Target, a 4Fe-4S ferredoxin-type domain-containing protein from Candidatus Baumannia cicadellinicola: MFVETVSFLNKVKYEPLMNKTQVAWINEADCIGCTKCIQLCPVNAIIGTRKAVHTVVRDLCTGCARCIYPCPTDCVVMR

Starting antibody Fv, numbered sequentially along each chain (H: marks heavy, L: light, and target residues have no prefix): VH: QVQLVESGAEVKKPGSSVKVSCKASGGDLYYLRVSWVRQAPGRGLEWMGRFFYIYPIANYAQNFPGRVTITADKSTSTVYMELRSLTSDDTAVYYCARISGRSRLDVWGQGTMVTVSS VL: AIRMTQSPSTLSASVGDRVTITCRASQTDYDYLAWYQQKPGKAPKLLIYDTDKLGSGVPSRFSGSGSGTEFTLTISSLQPDDFATYYCQQLDDDGYLTFGQGTRLEIK

The two are predicted to dock like this:
Amino acid sequence: MFVETVSFLNKVKYEPLMNKTQVAWINEADCIGCTKCIQLCPVNAIIGTRKAVHTVVRDLCTGCARCIYPCPTDCVVMR
Amino acid sequence: QVQLVESGAEVKKPGSSVKVSCKASGGDLYYLRVSWVRQAPGRGLEWMGRFFYIYPIANYAQNFPGRVTITADKSTSTVYMELRSLTSDDTAVYYCARISGRSRLDVWGQGTMVTVSS
Amino acid sequence: AIRMTQSPSTLSASVGDRVTITCRASQTDYDYLAWYQQKPGKAPKLLIYDTDKLGSGVPSRFSGSGSGTEFTLTISSLQPDDFATYYCQQLDDDGYLTFGQGTRLEIK
């Protein structure tokens, strides 16, 4: 699977280095598109725009869970 | 199907605290989200906060600064709301309600009357 | 937080009438408005969610519409069981819920 975050490929350490057990997942049915999660992701693993559903690119996610706390509909969970 | 059963009515003195329980049963409670909503006699509904059970995470309405704490006991599937520094203005029915989807409150507890009087 | 104002505050109507209740938000945000019905001594009951979707078991005479700052609840043919107080509820960017002040519907 290819992602369109090409502008970061040369600067982002793109590899599943860790034994990460969980990554962020967005329940898109409950997402309101507030953009809070995308603003907090340090590795730009979240795709979305204002009032559109957001999604996590699993291969980019480090599992830091920073995106969970600000979610207004609690639709972001680690799995 | 999820059901919410609240604790019984309470009479409290000004300056004290109240802790209302909301026991959840039925269905899968893993991703349970709960709001607390109160209603003074003859008045409208007032949102107090929401709680995401699994982590847990609590978020509080701005009109109760520092007075509300929402917690859970996962061993009993119970969510608690504690309101501190009570005044007579806190006399109300306190509801817990499940949040589903984006914001809908689709399952409600029966309500807990809290009376604050000297 | 968004302020929600309902109109009218009280409405008297006859069985069979078409009834409309309006909810106005202080600012544009999301179109995920909910409507609740509450009868004396009972918890509120969800009628409409996400502006125009019927809650479980809600009769089709209830409908919702709106966008931006103005939302309506319509009862197409008022029944005796419909006398109650109705509340709208909005969600903001921080996940805070705000209720309108309520509309008491009286059956003549």

All structures and outcomes here were computed predictions, and none was measured in a laboratory.

## Trial 1

H:Tyr55Lys/H:Arg102Tyr/L:Leu91Asn/L:Asp92Glu made the modelled interaction much weaker. In the starting baseline, H:Tyr55 had rested against Ile68 and Val77 and hydrogen-bonded to the Met78 backbone, while H:Arg102 had bonded to the Ala29 and Cys31 backbones. L:Leu91 had contacted Ile32, which L:Asp92 only grazed. The variant could not be placed reliably, and no single edit could be blamed.

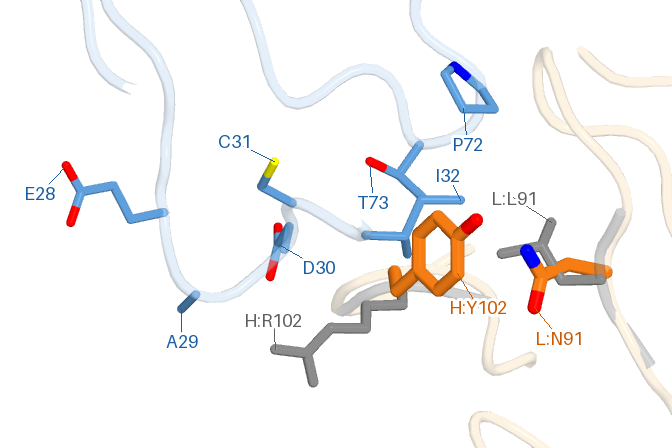
H:Arg102Tyr and L:Leu91Asn overlaid on the earlier pose near Ala29, Cys31 and Ile32, with old side chains gray, new ones orange and target residues blue. Only one of the repeated predictions is pictured each time, with dashes for its possible hydrogen bonds; some don't hold up in repeat predictions, and the text doesn't count them.

## Trial 2

H:Tyr55Phe/H:Arg102Lys/L:Leu91Asn/L:Asp93Thr was also predicted to weaken binding greatly, and its pose was uncertain. Phenylalanine lacks tyrosine's hydroxyl, lysine offers fewer hydrogen-bonding options than arginine, and threonine cannot reproduce the L:Asp93 salt bridge to Arg50. Any of these, or polar asparagine beside Ile32, could have contributed.

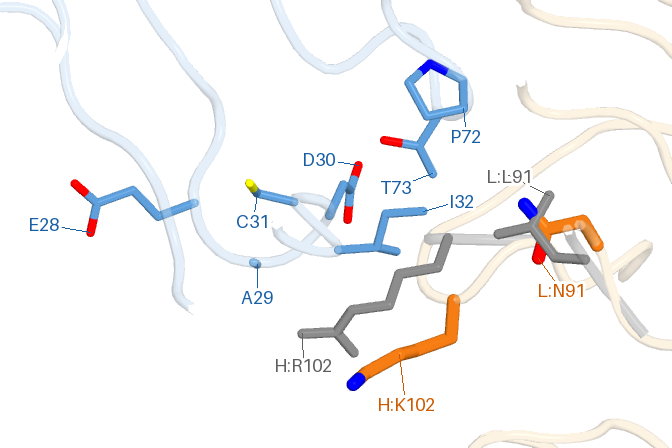
H:Arg102Lys and L:Leu91Asn overlaid on the earlier pose beside Ala29, Cys31 and Ile32.

## Trial 3

With H:Arg33Trp, predicted affinity decreased sharply. This CDR-H1 arginine had formed a salt bridge with Asp74 and a hydrogen bond to the Thr73 backbone. No dependable pose emerged with tryptophan, suggesting that a bulky neutral ring suited this acidic spot poorly.

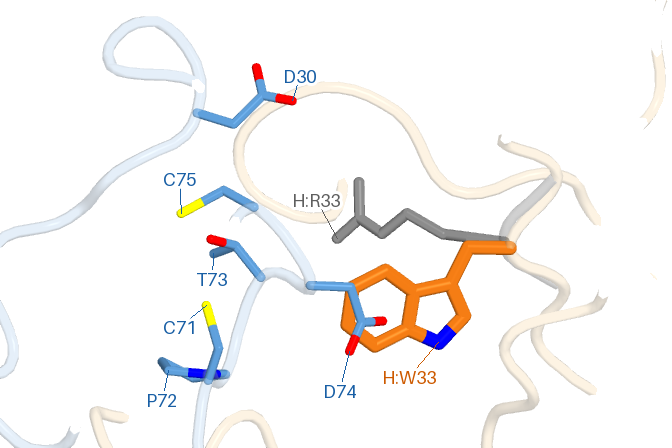
H:Arg33Trp overlaid on the earlier pose near Asp30, Thr73 and Asp74.

## Trial 4

H:Arg50His gave a poorer predicted binder. From CDR-H2, the arginine had bonded to the Cys71 backbone, lain against Pro72 and supplied a second salt bridge to Asp74. The variant's placement was unresolved, but histidine, being shorter and mostly neutral, probably could not do all three jobs.

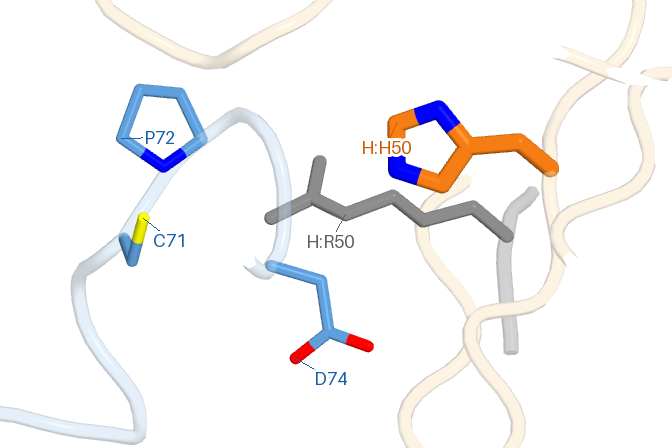
H:Arg50His with Cys71, Pro72 and Asp74.

## Trial 5

H:Ile99Arg increased predicted affinity and became the baseline. The CDR-H3 isoleucine had made no lasting target contact, whereas arginine hydrogen-bonded to the Pro72 backbone, and H:Arg102 gained packing against Cys31. A long, positively charged donor seemed well matched to backbone oxygens near the acidic Asp74.

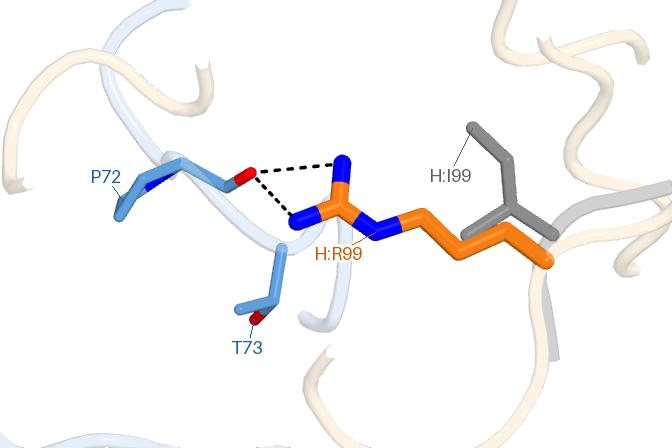
H:Ile99Arg beside Pro72 and Thr73.

## Trial 6

Predicted affinity was lower with H:Arg102His/L:Leu91Phe/L:Asp92Lys/L:Asp94Glu. H:His102 kept the bond to Ala29 but lost Cys31, L:Lys92 made no stable contact, and L:Glu94 only brushed Lys36, which the aspartate had salt-bridged. L:Tyr30 and L:Asp93 also lost their bonds to Arg50.

There were gains: L:Phe91 reached Pro72 and Thr73 as well as Ile32, H:Gly101 bonded to Asp30, and H:Arg99 traded its Pro72 bond for a salt bridge to Asp74. The polar losses apparently outweighed these, and the baseline stayed.

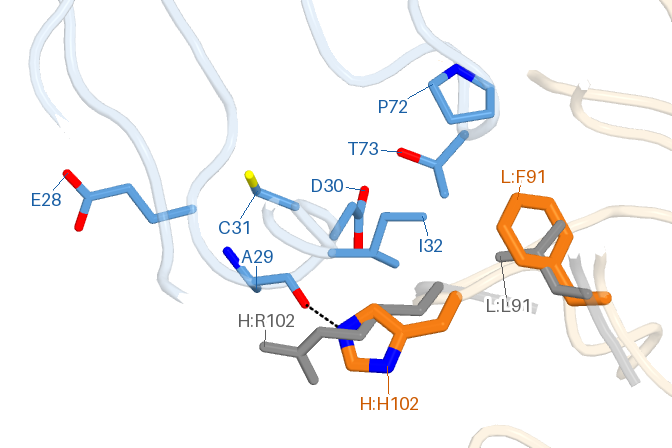
H:Arg102His and L:Leu91Phe among Ala29, Cys31, Ile32, Pro72 and Thr73.

## Trial 7

The modelled interaction became far weaker with H:Arg99Glu, which yielded no trustworthy pose. Glutamate cannot donate arginine's hydrogen bond to the Pro72 backbone, and its negative charge may have been repelled by Asp74.

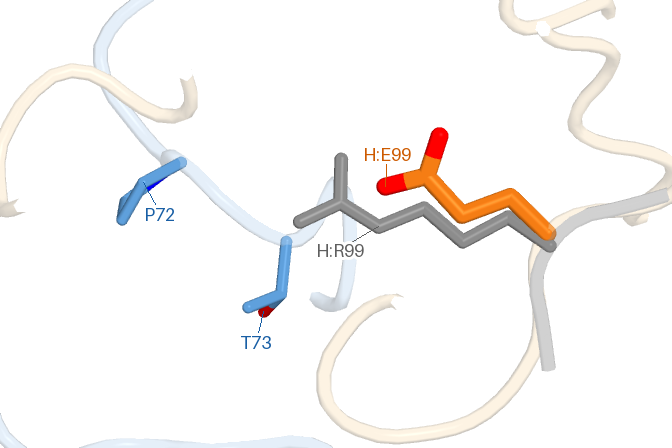
H:Arg99Glu overlaid on the earlier pose near Pro72 and Thr73.

## Trial 8

H:Ile57Leu left predicted affinity essentially unchanged. Both side chains lay against Ile68 and Tyr69, so this hydrophobic CDR-H2 contact seemed to tolerate different branching. The baseline kept isoleucine.

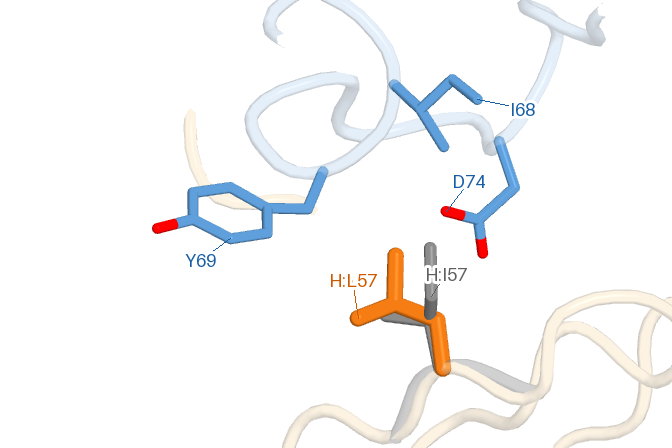
H:Ile57Leu next to Ile68, Tyr69 and Asp74.

## Trial 9

H:Phe52Tyr/L:Asp92Glu/L:Asp94Gly/L:Gly95Leu produced a much poorer predicted binder, whose position on the target was unclear. H:Phe52 had sat against Asp74 and Val77, L:Asp94 had paired with Lys36, and L:Asp92 and L:Gly95 had skimmed Pro72. The added hydroxyl, the lost charge and a reshaped CDR-L3 were all possible causes.

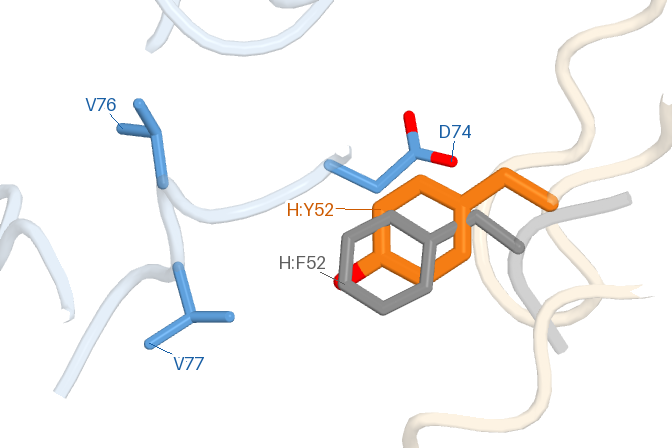
H:Phe52Tyr with Asp74, Val76 and Val77.

## Trial 10

H:Ile54Leu was predicted to strengthen binding and was carried forward. Isoleucine had not consistently reached the target, but leucine settled against Val77, joining H:Tyr31, H:Phe52 and H:Tyr55. Branching one carbon farther from the backbone probably let it fill out this hydrophobic cluster.

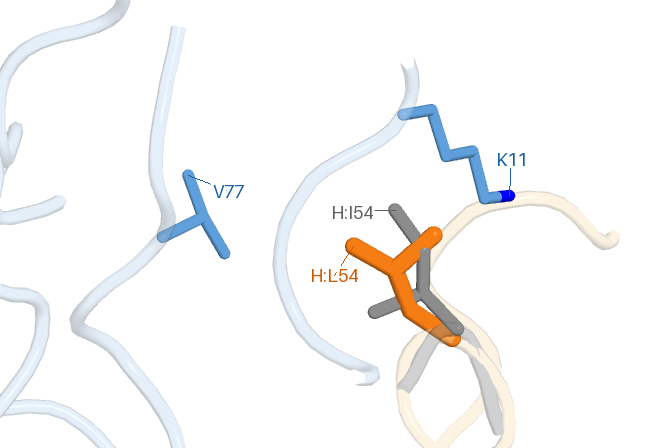
H:Ile54Leu near Lys11 and Val77.

## Trial 11

L:Leu91Ile made no appreciable difference to predicted affinity and was not adopted. The CDR-L3 leucine's packing against Ile32 gave way to a glancing contact with Thr73. That packing appeared dispensable, perhaps because L:Tyr30, L:Tyr32 and H:Arg102 also covered Ile32.

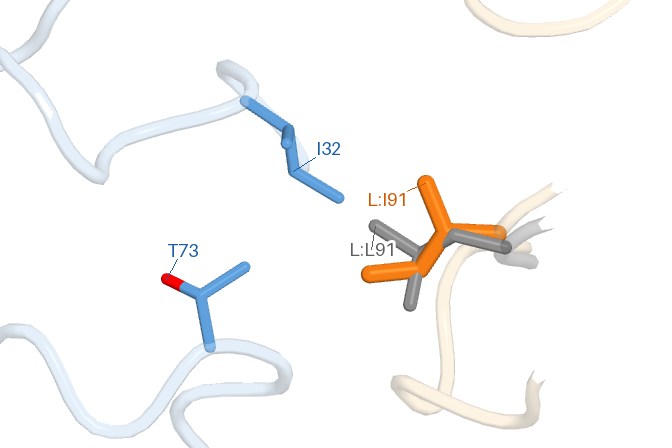
L:Leu91Ile with Ile32 and Thr73.

## Trial 12

Predicted affinity fell steeply with H:Arg33Lys/H:Phe52Tyr/H:Tyr55His/L:Tyr30His. H:Lys33 preserved the arginine's contacts, which by now included a salt bridge to Asp30. However, H:Tyr52, H:His55 and the unedited H:Tyr31 all lost Val77, and the backbone bond from H:55 moved from Met78 to Val76. L:His30 kept Ile32 but lost Arg50 and Lys51, and the bonds from H:Arg102 to Ala29 and from L:Asp29 to Lys51 disappeared. Uncovering Val77 was a plausible cause, though no edit was isolated.

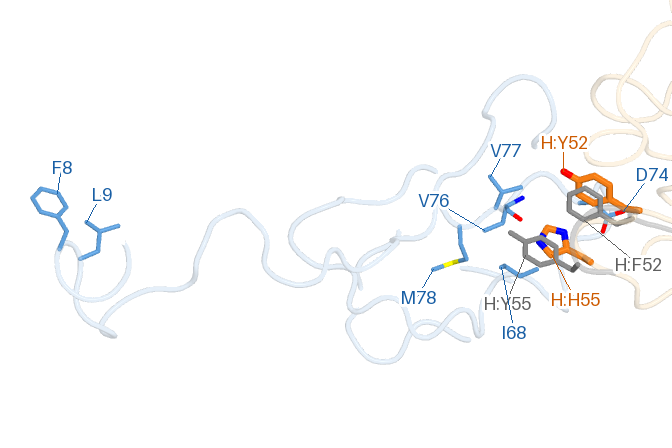
H:Tyr55His and H:Phe52Tyr around Ile68, Asp74, Val76, Val77 and Met78.

## Trial 13

H:Arg99Thr made the modelled interaction considerably weaker. Arginine had bonded to the Pro72 backbone and leaned on Thr73, while the short, neutral threonine held neither. The pose shifted, and H:Arg50 exchanged its Cys71 bond and Pro72 packing for a bond to the Pro72 backbone. H:Arg99 may therefore have helped set the binder's orientation.

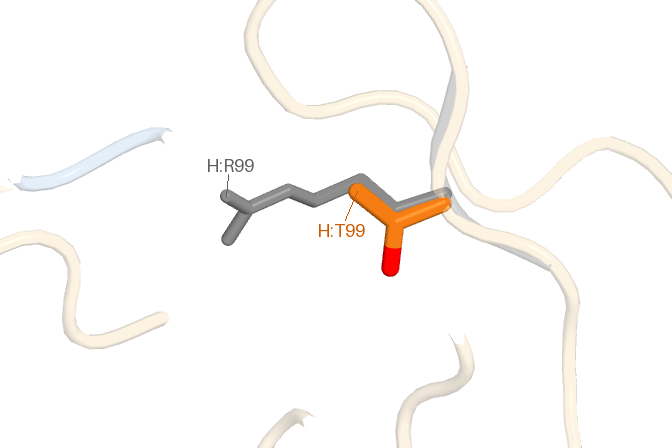
H:Arg99Thr with the old binder overlaid on the new pose and no target residue near enough to draw.

## Trial 14

H:Tyr53Arg/H:Pro56Gly/H:Ser100Tyr/L:Leu91Ile gave a better predicted binder, and all four edits entered the baseline. None of the three heavy-chain positions held a target contact before or after. L:Ile91 again gave up Ile32 and grazed Thr73, and H:Arg102 lost its bond to Ala29, so the contacts did not explain the gain. Since L:Leu91Ile alone had been neutral, the heavy-chain edits may have acted through loop shape or overall charge.

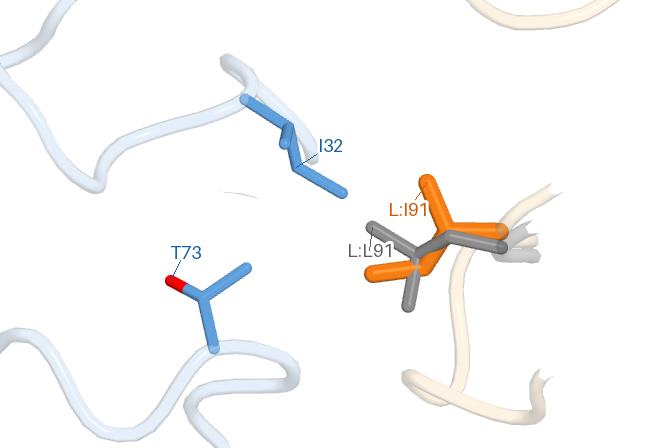
L:Leu91Ile shown alongside Ile32 and Thr73.

## Trial 15

With L:Gly55Gln, predicted affinity stayed about level. Neither residue at this CDR-L2 position engaged the target, and glycine was retained.

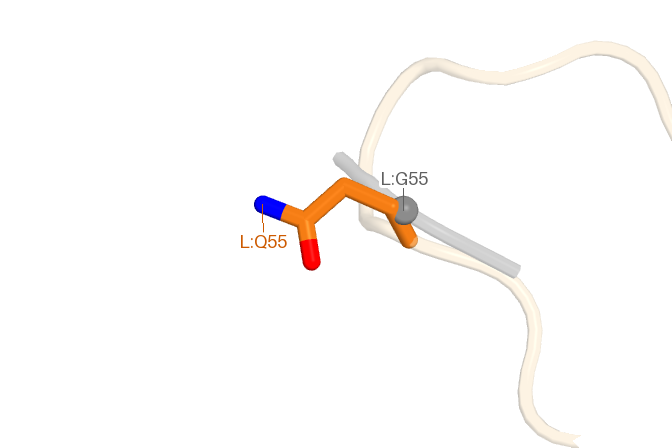
L:Gly55Gln, with no target residue within drawing range.

## Trial 16

The reversion H:Arg99Ile was predicted to weaken binding substantially. In this baseline, arginine only lightly touched Pro72 and Thr73, and isoleucine made no persistent contact. Yet H:Arg50 lost its Cys71 bond and Asp74 salt bridge, and H:Arg33 stopped packing against Asp74. New contacts from H:Phe52 to Pro72 and Thr73, and from H:Tyr55 to Val76, did not compensate. H:Arg99 seemed to matter beyond its own contacts, perhaps through its charge or by supporting its neighbours.

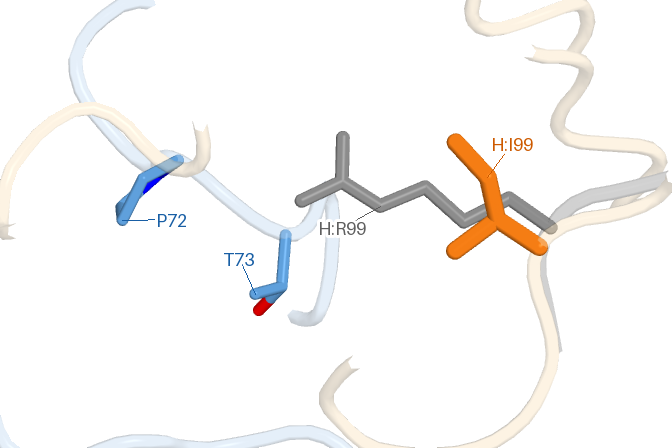
H:Arg99Ile near Pro72 and Thr73.

## The final design

The best design came from trial 14 and carried H:Tyr53Arg/H:Ile54Leu/H:Pro56Gly/H:Ile99Arg/H:Ser100Tyr/L:Leu91Ile. Its predicted affinity was much higher than the starting design's, although confidence in its modelled interface was only moderate.

Final sequence: VH: QVQLVESGAEVKKPGSSVKVSCKASGGDLYYLRVSWVRQAPGRGLEWMGRFFRLYGIANYAQNFPGRVTITADKSTSTVYMELRSLTSDDTAVYYCARRYGRSRLDVWGQGTMVTVSS VL: AIRMTQSPSTLSASVGDRVTITCRASQTDYDYLAWYQQKPGKAPKLLIYDTDKLGSGVPSRFSGSGSGTEFTLTISSLQPDDFATYYCQQIDDDGYLTFGQGTRLEIK

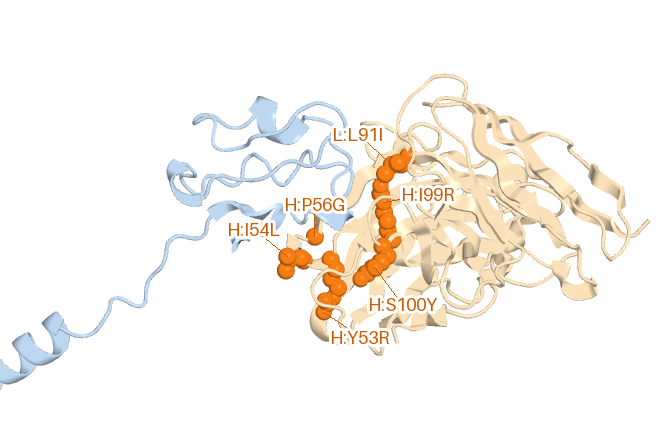
The whole final complex, with the target pale blue, the binder pale orange and side chains that differ from the start as orange spheres.

## What this target wants

The predictions favored arginines facing Asp30 and the Cys71–Asp74 loop, where acidic side chains and backbone oxygens suit long, positive hydrogen-bond donors. Single edits supported this at H:33, H:50 and especially H:99. H:Arg102 bonded to the Glu28 and Cys31 backbones in the final model, but was only ever replaced alongside other edits.

The hydrophobic patch of Ile68, Tyr69 and Val77 was best served by aromatic and aliphatic side chains: H:Tyr31, H:Phe52, H:Leu54, H:Tyr55 and either isoleucine or leucine at H:57. On the light chain, L:Tyr30 and L:Tyr32 covered Ile32, L:Asp29 and L:Asp93 paired with Arg50, and L:Asp94 paired with Lys36. Apart from H:54 and H:57, these preferences rested on modelled contacts and combined edits.

The predictions argued against acidic or shorter neutral residues at H:99, tryptophan at H:33 and histidine at H:50. More tentatively, they disfavored combinations that uncovered Val77 or broke the light chain's salt bridges.